Fitting a nanobody to the helical face of RelE

This site on the bacterial addiction module toxin RelE poses a problem of mixed chemistry. Its helices present hydrocarbon and aromatic surface among positive and negative charges, with a short stretch of strand alongside. A binder has to cover the greasy parts without leaving charged groups buried and unpaired.

The target sequence: MKVIIDDDTYKLLDSLNAKEYAKCLRIIGLLEEHGQVLGMPQSRYISDGLLELRVRGKRELRMFYFFHNKSAFIIHSFIKKTQNTPPQELRKALKKKSEHLRDYNL

The starting nanobody: QVQLVQSGGGLVQAGGSLRLSCAASVRVSSLALIGWYRQAPGKQRELVADIVGADYINYADSGKGRFTISRDNAKNTVYLQMNRLKPEDTAVYYCHALLLSGGATLAWGQGTQVTVSS

Predicted structure:
């Protein structure tokens, strides 16, 4: 499965320490290898075709992605500061997904 | 596209040593991650060792202290030196790399059998 990574996610990755970066790379690699069959604990379905990659550690990281045309698009990523995903992060991800699909399909 | 070509491996007596090699079609210094996994019969593929970024090295507990991963940027090659081999190290060893360039590109080598006889 081809994995496409948005620019904001690259910026977040560049901000991580080496241990966090390694964990993110390994999980991105699992997504590329397994595609749609990747599940808990590494990936969780959220809503409206949006899924999250789950990176555990001292800081909890999330990378939101969706599938389109046999590719996975990592469209929004953040450091989780609470146990629940902030509604703001979900709204950002869904907006980015909708905009991406409109541009890609049109 | 990243291509990984493995060499080394084979049959060795317990207590012996092997050196695995993995040549990349791109500069190994450009890879976000490069390293080794192994898969024994009836088991899931598991990390052995990898190099992340410039010089962050990880070892799995099973080979820690016995295995050494290294990189030769001039030869575009990553090595796994395996010392004091045990029958439990018998597996197919896979080179593995991730390139971050316009997206994520994962590559696997063809695999090489390592067999450690008692």
């Amino acid at each position: 499965m081809k994995v496409i990574i948005d620019d904001d996610t690259y910026k977040l990755l560049d901000s991580l320490n080496a241990k966090e970066y390694a964990k993110c790379l390994r999980i991105i690699g699992l997504l590329e290898e397994h595609g749609q069959v990747l599940g808990m604990p590494q990936s969780r379905y959220i809503s409206d075709g949006l899924l999250e990659l789950r990176v555990r550690g001292k800081r909890e990281l999330r990378m939101f992605y969706f599938f389109h045309n046999k590719s996975a698009f990592i469209i929004h990523s953040f450091i989780k500061k609470t146990q629940n995903t902030p509604p703001q992060e979900l709204r950002k991800a869904l907006k980015k997904k909708s905009e991406h699909l409109r541009d890609y399909n049109l | 596209q990243v291509q990984l070509v493995q060499s080394g491996g084979g049959l060795v007596q317990a207590g012996g040593s092997l050196r695995l090699s993995c040549a990349a079609s791109v500069r190994v210094s450009s890879l976000a991650l490069i390293g080794w996994y192994r898969q024994a019969p009836g088991k899931q593929r598991e990390l052995v060792a990898d190099i992340v970024g410039a010089d962050y090295i990880n070892y799995a507990d099973s080979g820690k202290g016995r295995f050494t991963i290294s990189r030769d940027n001039a030869k575009n090659t990553v090595y796994l030196q395996m010392n004091r081999l045990k029958p439990e190290d018998t597996a197919v060893y896979y080179c593995h790399a991730l390139l971050l360039s316009g997206g994520a590109t994962l590559a696997w080598g063809q695999g090489t059998q390592v067999t450690v006889s008692s």

Numbering runs sequentially along each chain, not by an antibody scheme, and CDR1, CDR2 and CDR3 are the nanobody's binding loops. Every structure and binding effect here is computed, and however believable, none is measured. Each trial applies one or more substitutions to the working design, the best so far, and is compared with it. At first this is the starting nanobody.

Q: In trial 1, what does L33G do in CDR1?

A: Predicted affinity decreases. The binder's Leu33 rests against Leu25 on a target helix, whereas the glycine variant has no reliably modelled binding position. Glycine removes the side chain and loosens the backbone, so it probably gives up both hydrophobic contact and loop stability.

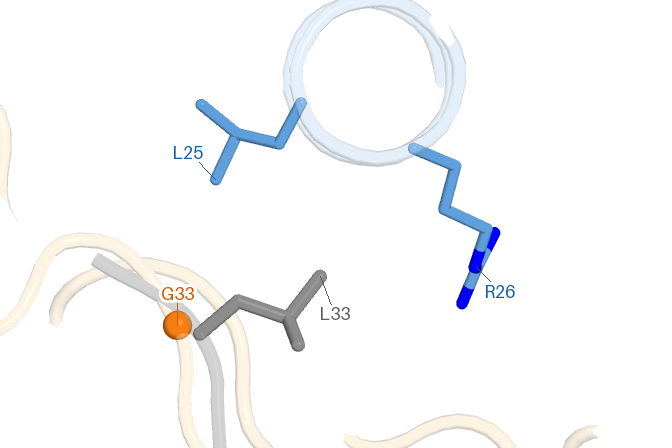
L33G beside target Leu25 and Arg26, with the old side chain gray, the new one orange and the target's residues blue. Dashes in these pictures mark polar contacts in a single prediction; a bond that most other predictions lack is treated as absent in the text.

Q: Trial 2 makes Y56R in CDR2. What follows?

A: The result is a decrease in predicted affinity. The binder's Tyr56 lies over target Ala18, Lys19 and Ala22, and with arginine the complex becomes uncertain. A flat ring suits that shallow surface, while a flexible positive side chain may be repelled by Lys19.

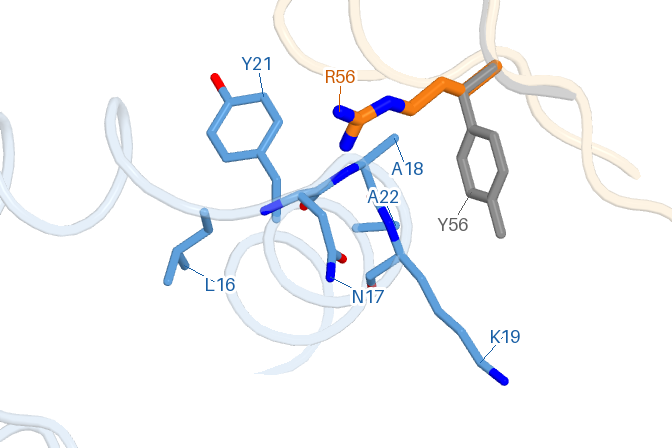
Y56R laid onto the earlier pose, near target Ala18, Lys19 and Ala22.

Q: How does D50Y, also in CDR2, fare in trial 3?

A: It lowers predicted affinity. The binder's Asp50 forms a salt bridge, a pairing of opposite charges, with target Arg26. Tyrosine is neutral and much larger, and no dependable arrangement emerges with it. Losing the charge partner is a likely cause.

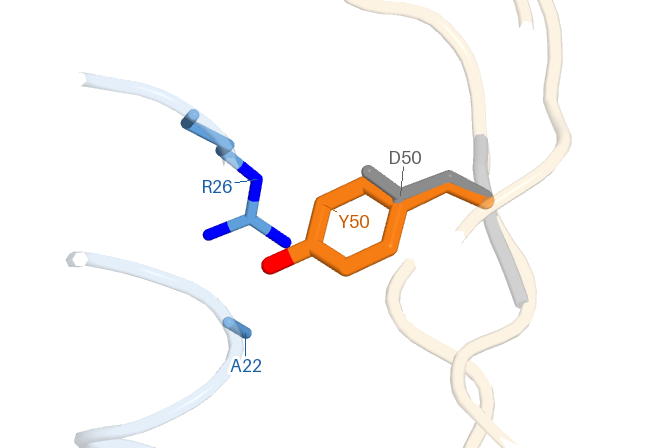
D50Y superimposed on the earlier pose, with target Ala22 and Arg26.

Q: What is the effect of A104F in CDR3, in trial 4?

A: Predicted affinity decreases. The binder's Ala104 touches Val3 on the target's strand, and their backbones share a hydrogen bond. The phenylalanine variant cannot be placed with confidence. Backbone pairing requires a close approach, which a bulky ring may obstruct.

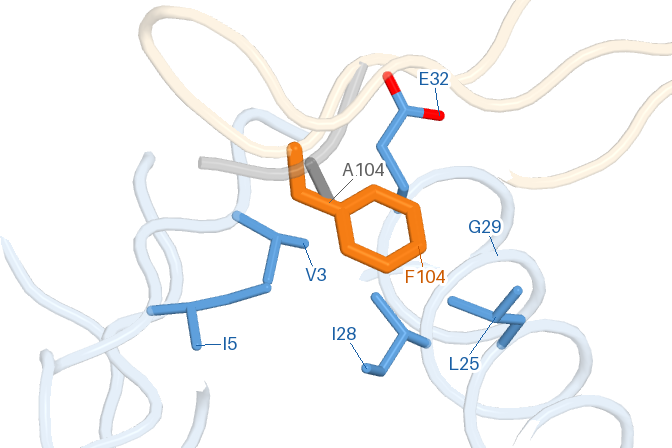
A104F on the earlier pose, among target Val3, Ile5, Leu25 and Ile28.

Q: Trial 5 tries L33P. What happens?

A: There is a drop in predicted affinity. Leu33's contact with target Leu25 gives way to an unsettled model. Proline is hydrophobic, but it is short, restricts the backbone and lacks an amide hydrogen. As with glycine, insufficient reach or a disturbed loop could be responsible.

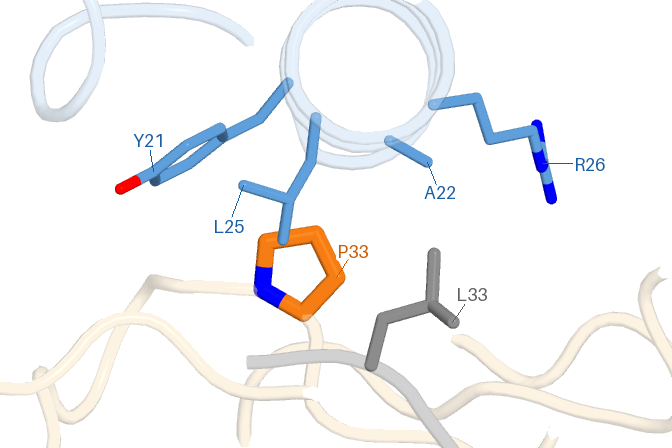
L33P with target Tyr21, Ala22, Leu25 and Arg26.

Q: What comes of A32Y in CDR1, in trial 6?

A: Predicted affinity decreases here too. The binder's Ala32 meets target Leu25 with only a methyl group for a side chain. Tyrosine leaves the binding geometry unresolved, perhaps because there is too little room for a ring between loop and helix.

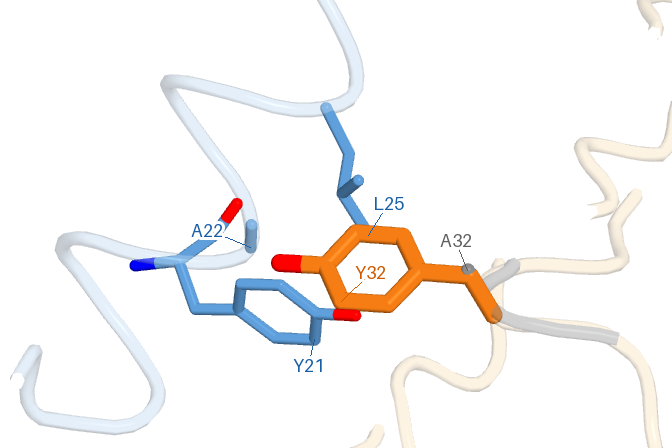
A32Y overlaid on the earlier pose, near target Tyr21, Ala22 and Leu25.

Q: In trial 7, how does L100P in CDR3 compare?

A: Its predicted affinity is lower. The binder's Leu100 nestles against target Tyr10 and Leu25, a natural setting for a branched hydrocarbon. The proline variant finds no convincing fit, plausibly because it covers less of this patch and reshapes the loop.

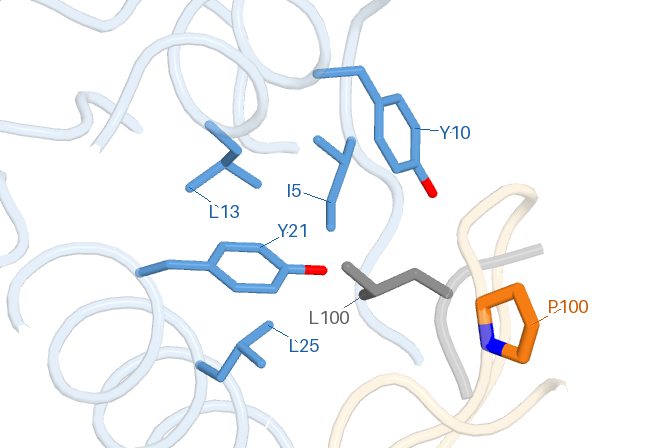
L100P on the earlier pose, with target Tyr10, Tyr21 and Leu25.

Q: Trial 8 combines D50S+Y56T+N58V+L100Y. What is the result?

A: Predicted affinity decreases, and the model offers no trustworthy complex. Serine cannot supply Asp50's charge to target Arg26, threonine lacks Tyr56's ring, and tyrosine adds bulk where Leu100 meets target Tyr10 and Leu25. Valine replaces Asn58, which only grazes target Ala22 and Arg26. The blame cannot be divided among them.

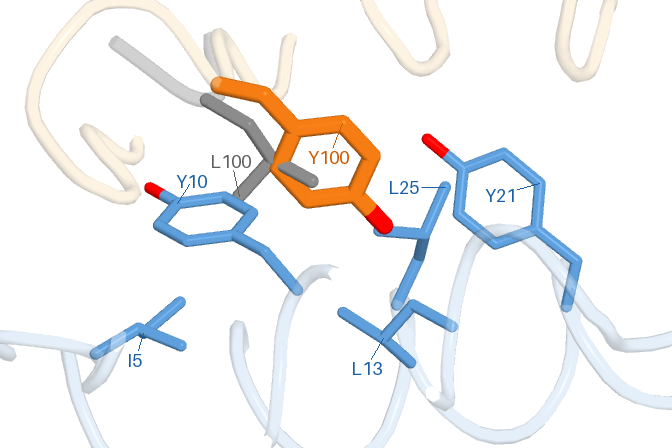
L100Y laid onto the earlier pose, near target Tyr10, Tyr21 and Leu25.

Q: What does L33W+L98G+S101G+L106I do in trial 9?

A: The set decreases predicted affinity and leaves the docking in doubt. Around target Leu25, it enlarges the binder's Leu33 and strips away Leu98's side chain. It also alters Ser101, which brushes target Tyr10, and Leu106, which lies on target Gly29, Glu32 and Glu33. Crowding, a cavity or a floppier CDR3 could each contribute.

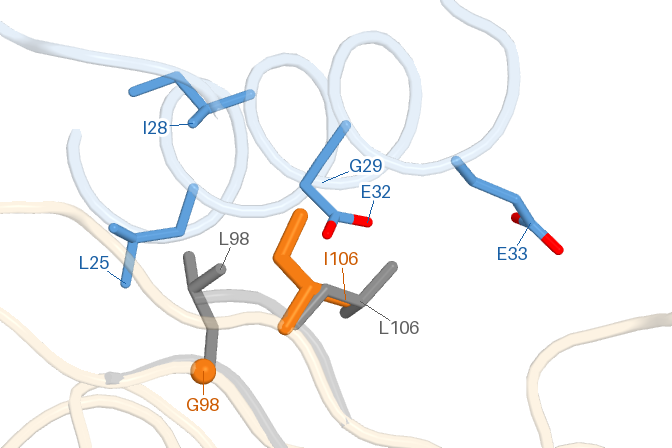
L106I and L98G on the earlier pose, with target Leu25, Gly29, Glu32 and Glu33.

Q: Trial 10 makes L106V in CDR3. How does it fare?

A: Predicted affinity increases greatly. Valine keeps leucine's contacts with target Gly29 and Glu32 but no longer rests on Glu33, which now accepts a hydrogen bond from the binder's framework residue Trp108. Elsewhere, Tyr56 loses touch with target Ala22. The shorter side chain may fit the helix more closely while freeing Glu33 for a polar partner. L106V enters the working design.

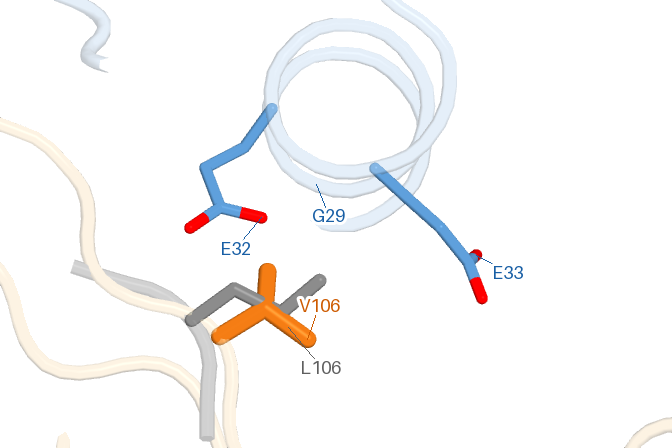
L106V beside target Gly29, Glu32 and Glu33.

Q: In trial 11, what follows from L33V+Y56F+L100I+G102P?

A: Predicted affinity decreases sharply, with no clear binding mode. The binder's Leu33 and Leu100, both on target Leu25, become residues that branch nearer the backbone. Tyr56, over target Ala18 and Lys19, loses its hydroxyl, and Gly102, at the fringe of target Tyr10, becomes rigid proline. Altered packing or loop shape may be responsible, but no single cause is isolated.

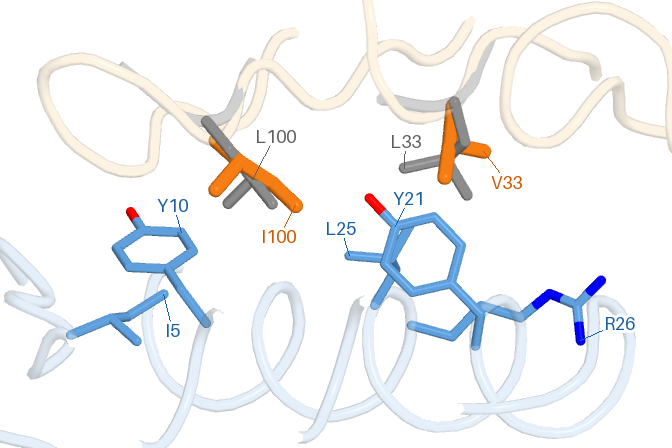
L100I and L33V overlaid on the earlier pose, near target Tyr10, Leu25 and Arg26.

Q: What about A32I+V52S+Y56H+L98S, in trial 12?

A: A large decrease in predicted affinity results, and the nanobody's placement is unreliable. Serines replace Val52, which covers target Tyr21 and Ala22, and Leu98, which covers target Leu25. Ala32 grows beside Leu25, and Tyr56 becomes a smaller, more polar ring. Together these probably weaken the hydrophobic cover over the helix.

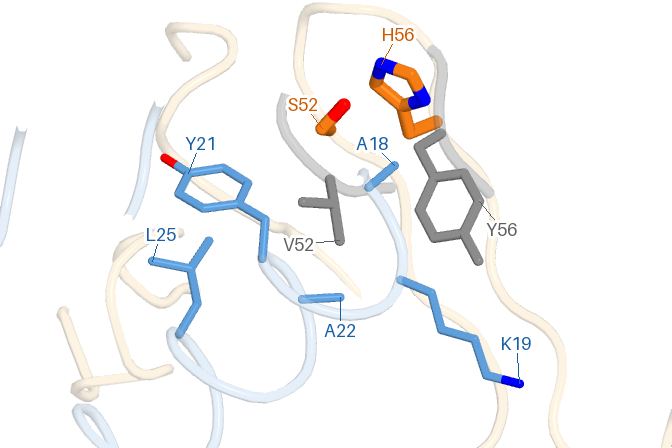
V52S and Y56H on the earlier pose, with target Ala18, Lys19, Tyr21 and Ala22.

Q: Trial 13 tries L33M. What is the effect?

A: Predicted affinity increases. Where leucine contacts target Leu25, methionine also reaches Ala22 and Arg26. The binder's Tyr56 regains target Ala22, while Ala32 slips off Leu25. A long, unbranched, flexible side chain seems able to follow the helix surface, as glycine and proline cannot. L33M joins L106V in the working design.

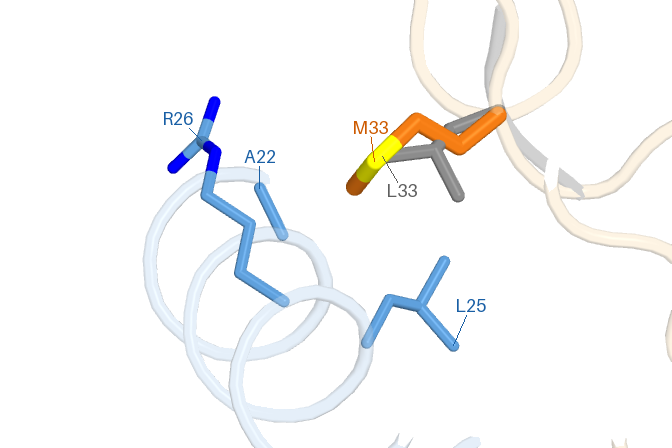
L33M against target Ala22, Leu25 and Arg26.

Q: In trial 14, what does D50V do?

A: It decreases predicted affinity steeply. Valine cannot reproduce Asp50's salt bridge with target Arg26, and the modelled complex loses definition. Since valine is close to aspartate in size, this result and D50Y together suggest that the missing charge matters more than bulk.

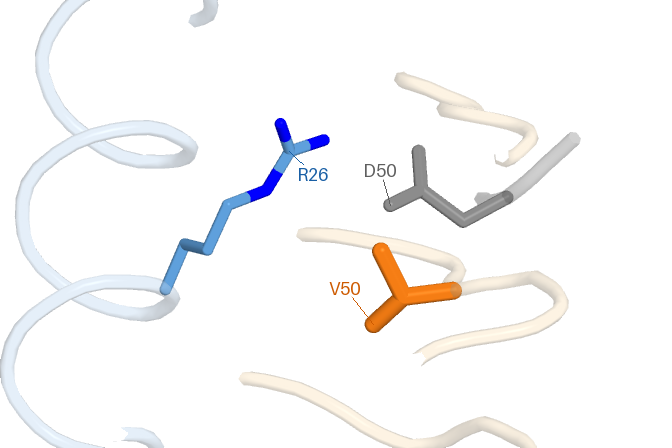
D50V next to target Arg26.

Q: How does V52P+Y56L+G102E+A104M fare in trial 15?

A: Predicted affinity falls a long way, and no firm orientation is found. Proline replaces Val52 over target Tyr21 and Ala22, leucine removes the ring beside target Ala18 and Lys19, and glutamate brings charge near target Tyr10. Methionine enlarges Ala104 at the backbone pairing with target Val3. That echoes A104F, though any of these substitutions could be responsible.

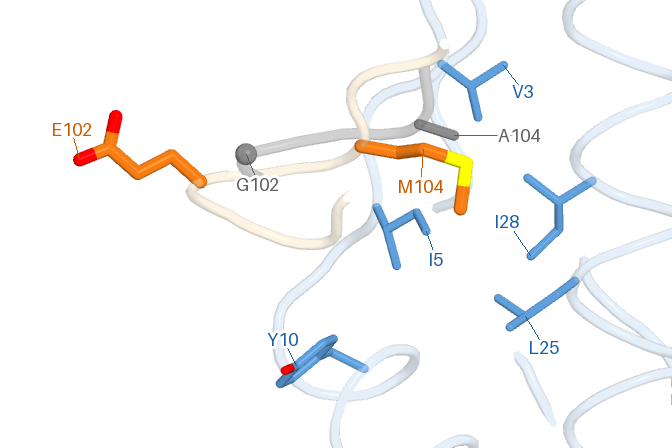
A104M and G102E with target Val3, Ile5 and Tyr10.

Q: Trial 16 makes L98V in CDR3. What happens?

A: Predicted affinity decreases. The binder's Leu98 sits firmly on target Leu25, which valine only skims. Ala32 returns to Leu25, and Tyr56 loses target Ala22. Unlike position 106, this position appears to need more reach than valine offers.

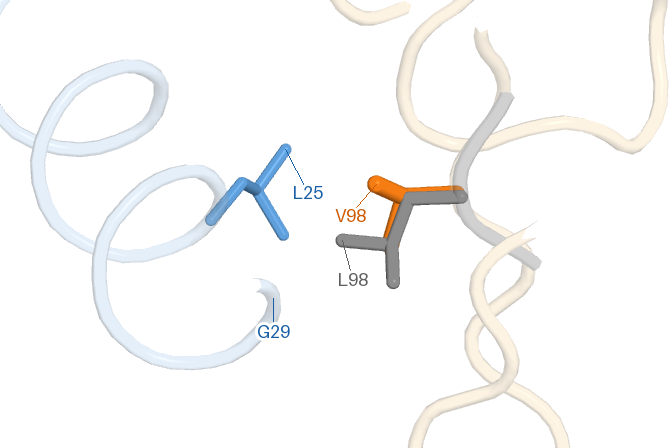
L98V near target Leu25 and Gly29.

Q: What results from Y56F+I57L+N58D+L98I in trial 17?

A: An increase in predicted affinity. The binder's Asn58 hardly meets the target, but Asp58 forms salt bridges with target Lys19 and Arg26. Phe56 keeps Ala18 and Lys19 while giving up Ala22, Ile98 holds Leu25, and Ala32 regains Leu25. Position 57 has no lasting target contact before or after. The new charge pairing is an attractive explanation, but it is not tested alone. The whole set passes into the working design.

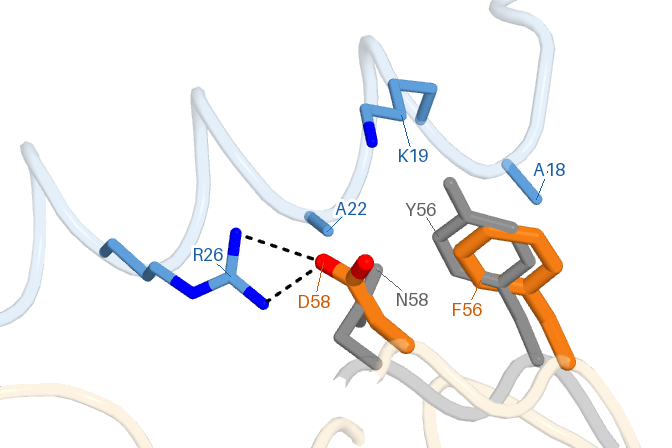
Y56F and N58D with target Ala18, Lys19, Ala22 and Arg26.

Q: In trial 18, what is the effect of V106L?

A: Predicted affinity decreases. Leucine retains valine's contacts with target Gly29 and Glu32 and extends onto Glu33. The binder's framework Arg45 also forms a salt bridge with Glu33, as in the starting design. These additions do not explain the decline, but the result agrees with trial 10 in favoring valine, which stays.

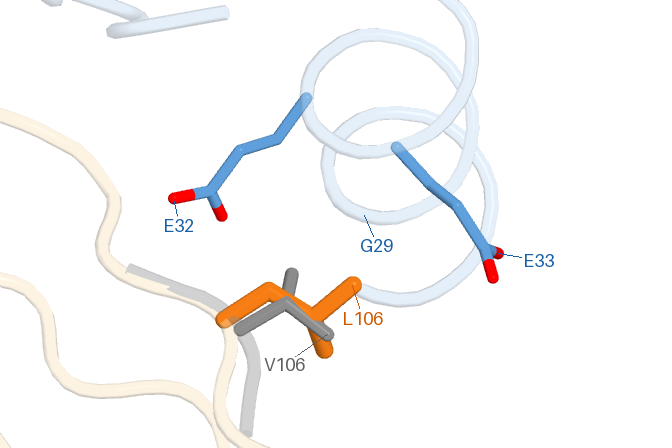
V106L beside target Gly29, Glu32 and Glu33.

The best design overall carries L33M+Y56F+I57L+N58D+L98I+L106V. Its predicted affinity is far higher than the starting nanobody's, and its interface is modelled with confidence.

Its sequence: QVQLVQSGGGLVQAGGSLRLSCAASVRVSSLAMIGWYRQAPGKQRELVADIVGADFLDYADSGKGRFTISRDNAKNTVYLQMNRLKPEDTAVYYCHAILLSGGATVAWGQGTQVTVSS

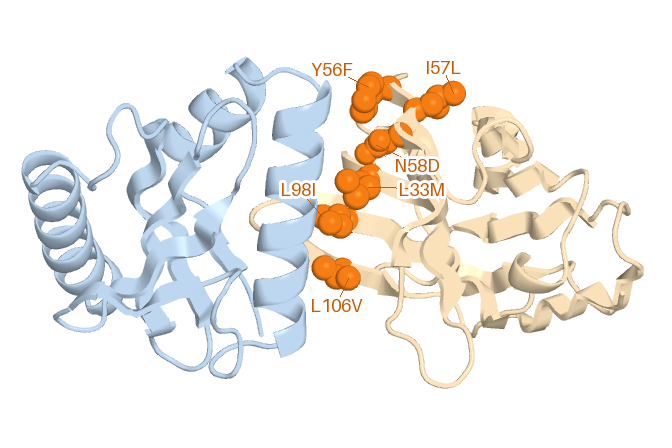
The whole final complex, with the target pale blue, the binder pale orange and the side chains that differ from the start as orange spheres.

The predictions favor a fitted hydrophobic cover around target Leu25. On the binder, this means small Ala32, flexible methionine at 33, isoleucine or leucine at 98, and Leu100, which also meets target Tyr10. Val52 and an aromatic ring at 56 extend the cover toward target Tyr21 and Ala18.

They also favor negative charge facing the target's basic residues: Asp50 for Arg26 and, on less direct evidence, Asp58 for Lys19 and Arg26. In CDR3, Gly103 and Ala104 hydrogen-bond through their backbones to target Tyr10 and Val3, respectively. Compact Val106 suits target Gly29 and Glu32, with Trp108 hydrogen-bonded to Glu33.

The predictions argue against large rings at binder positions 32 and 104, glycine or proline at 33, proline at 100, arginine at 56, shortening 98, lengthening 106 to leucine, and removing the charge at 50.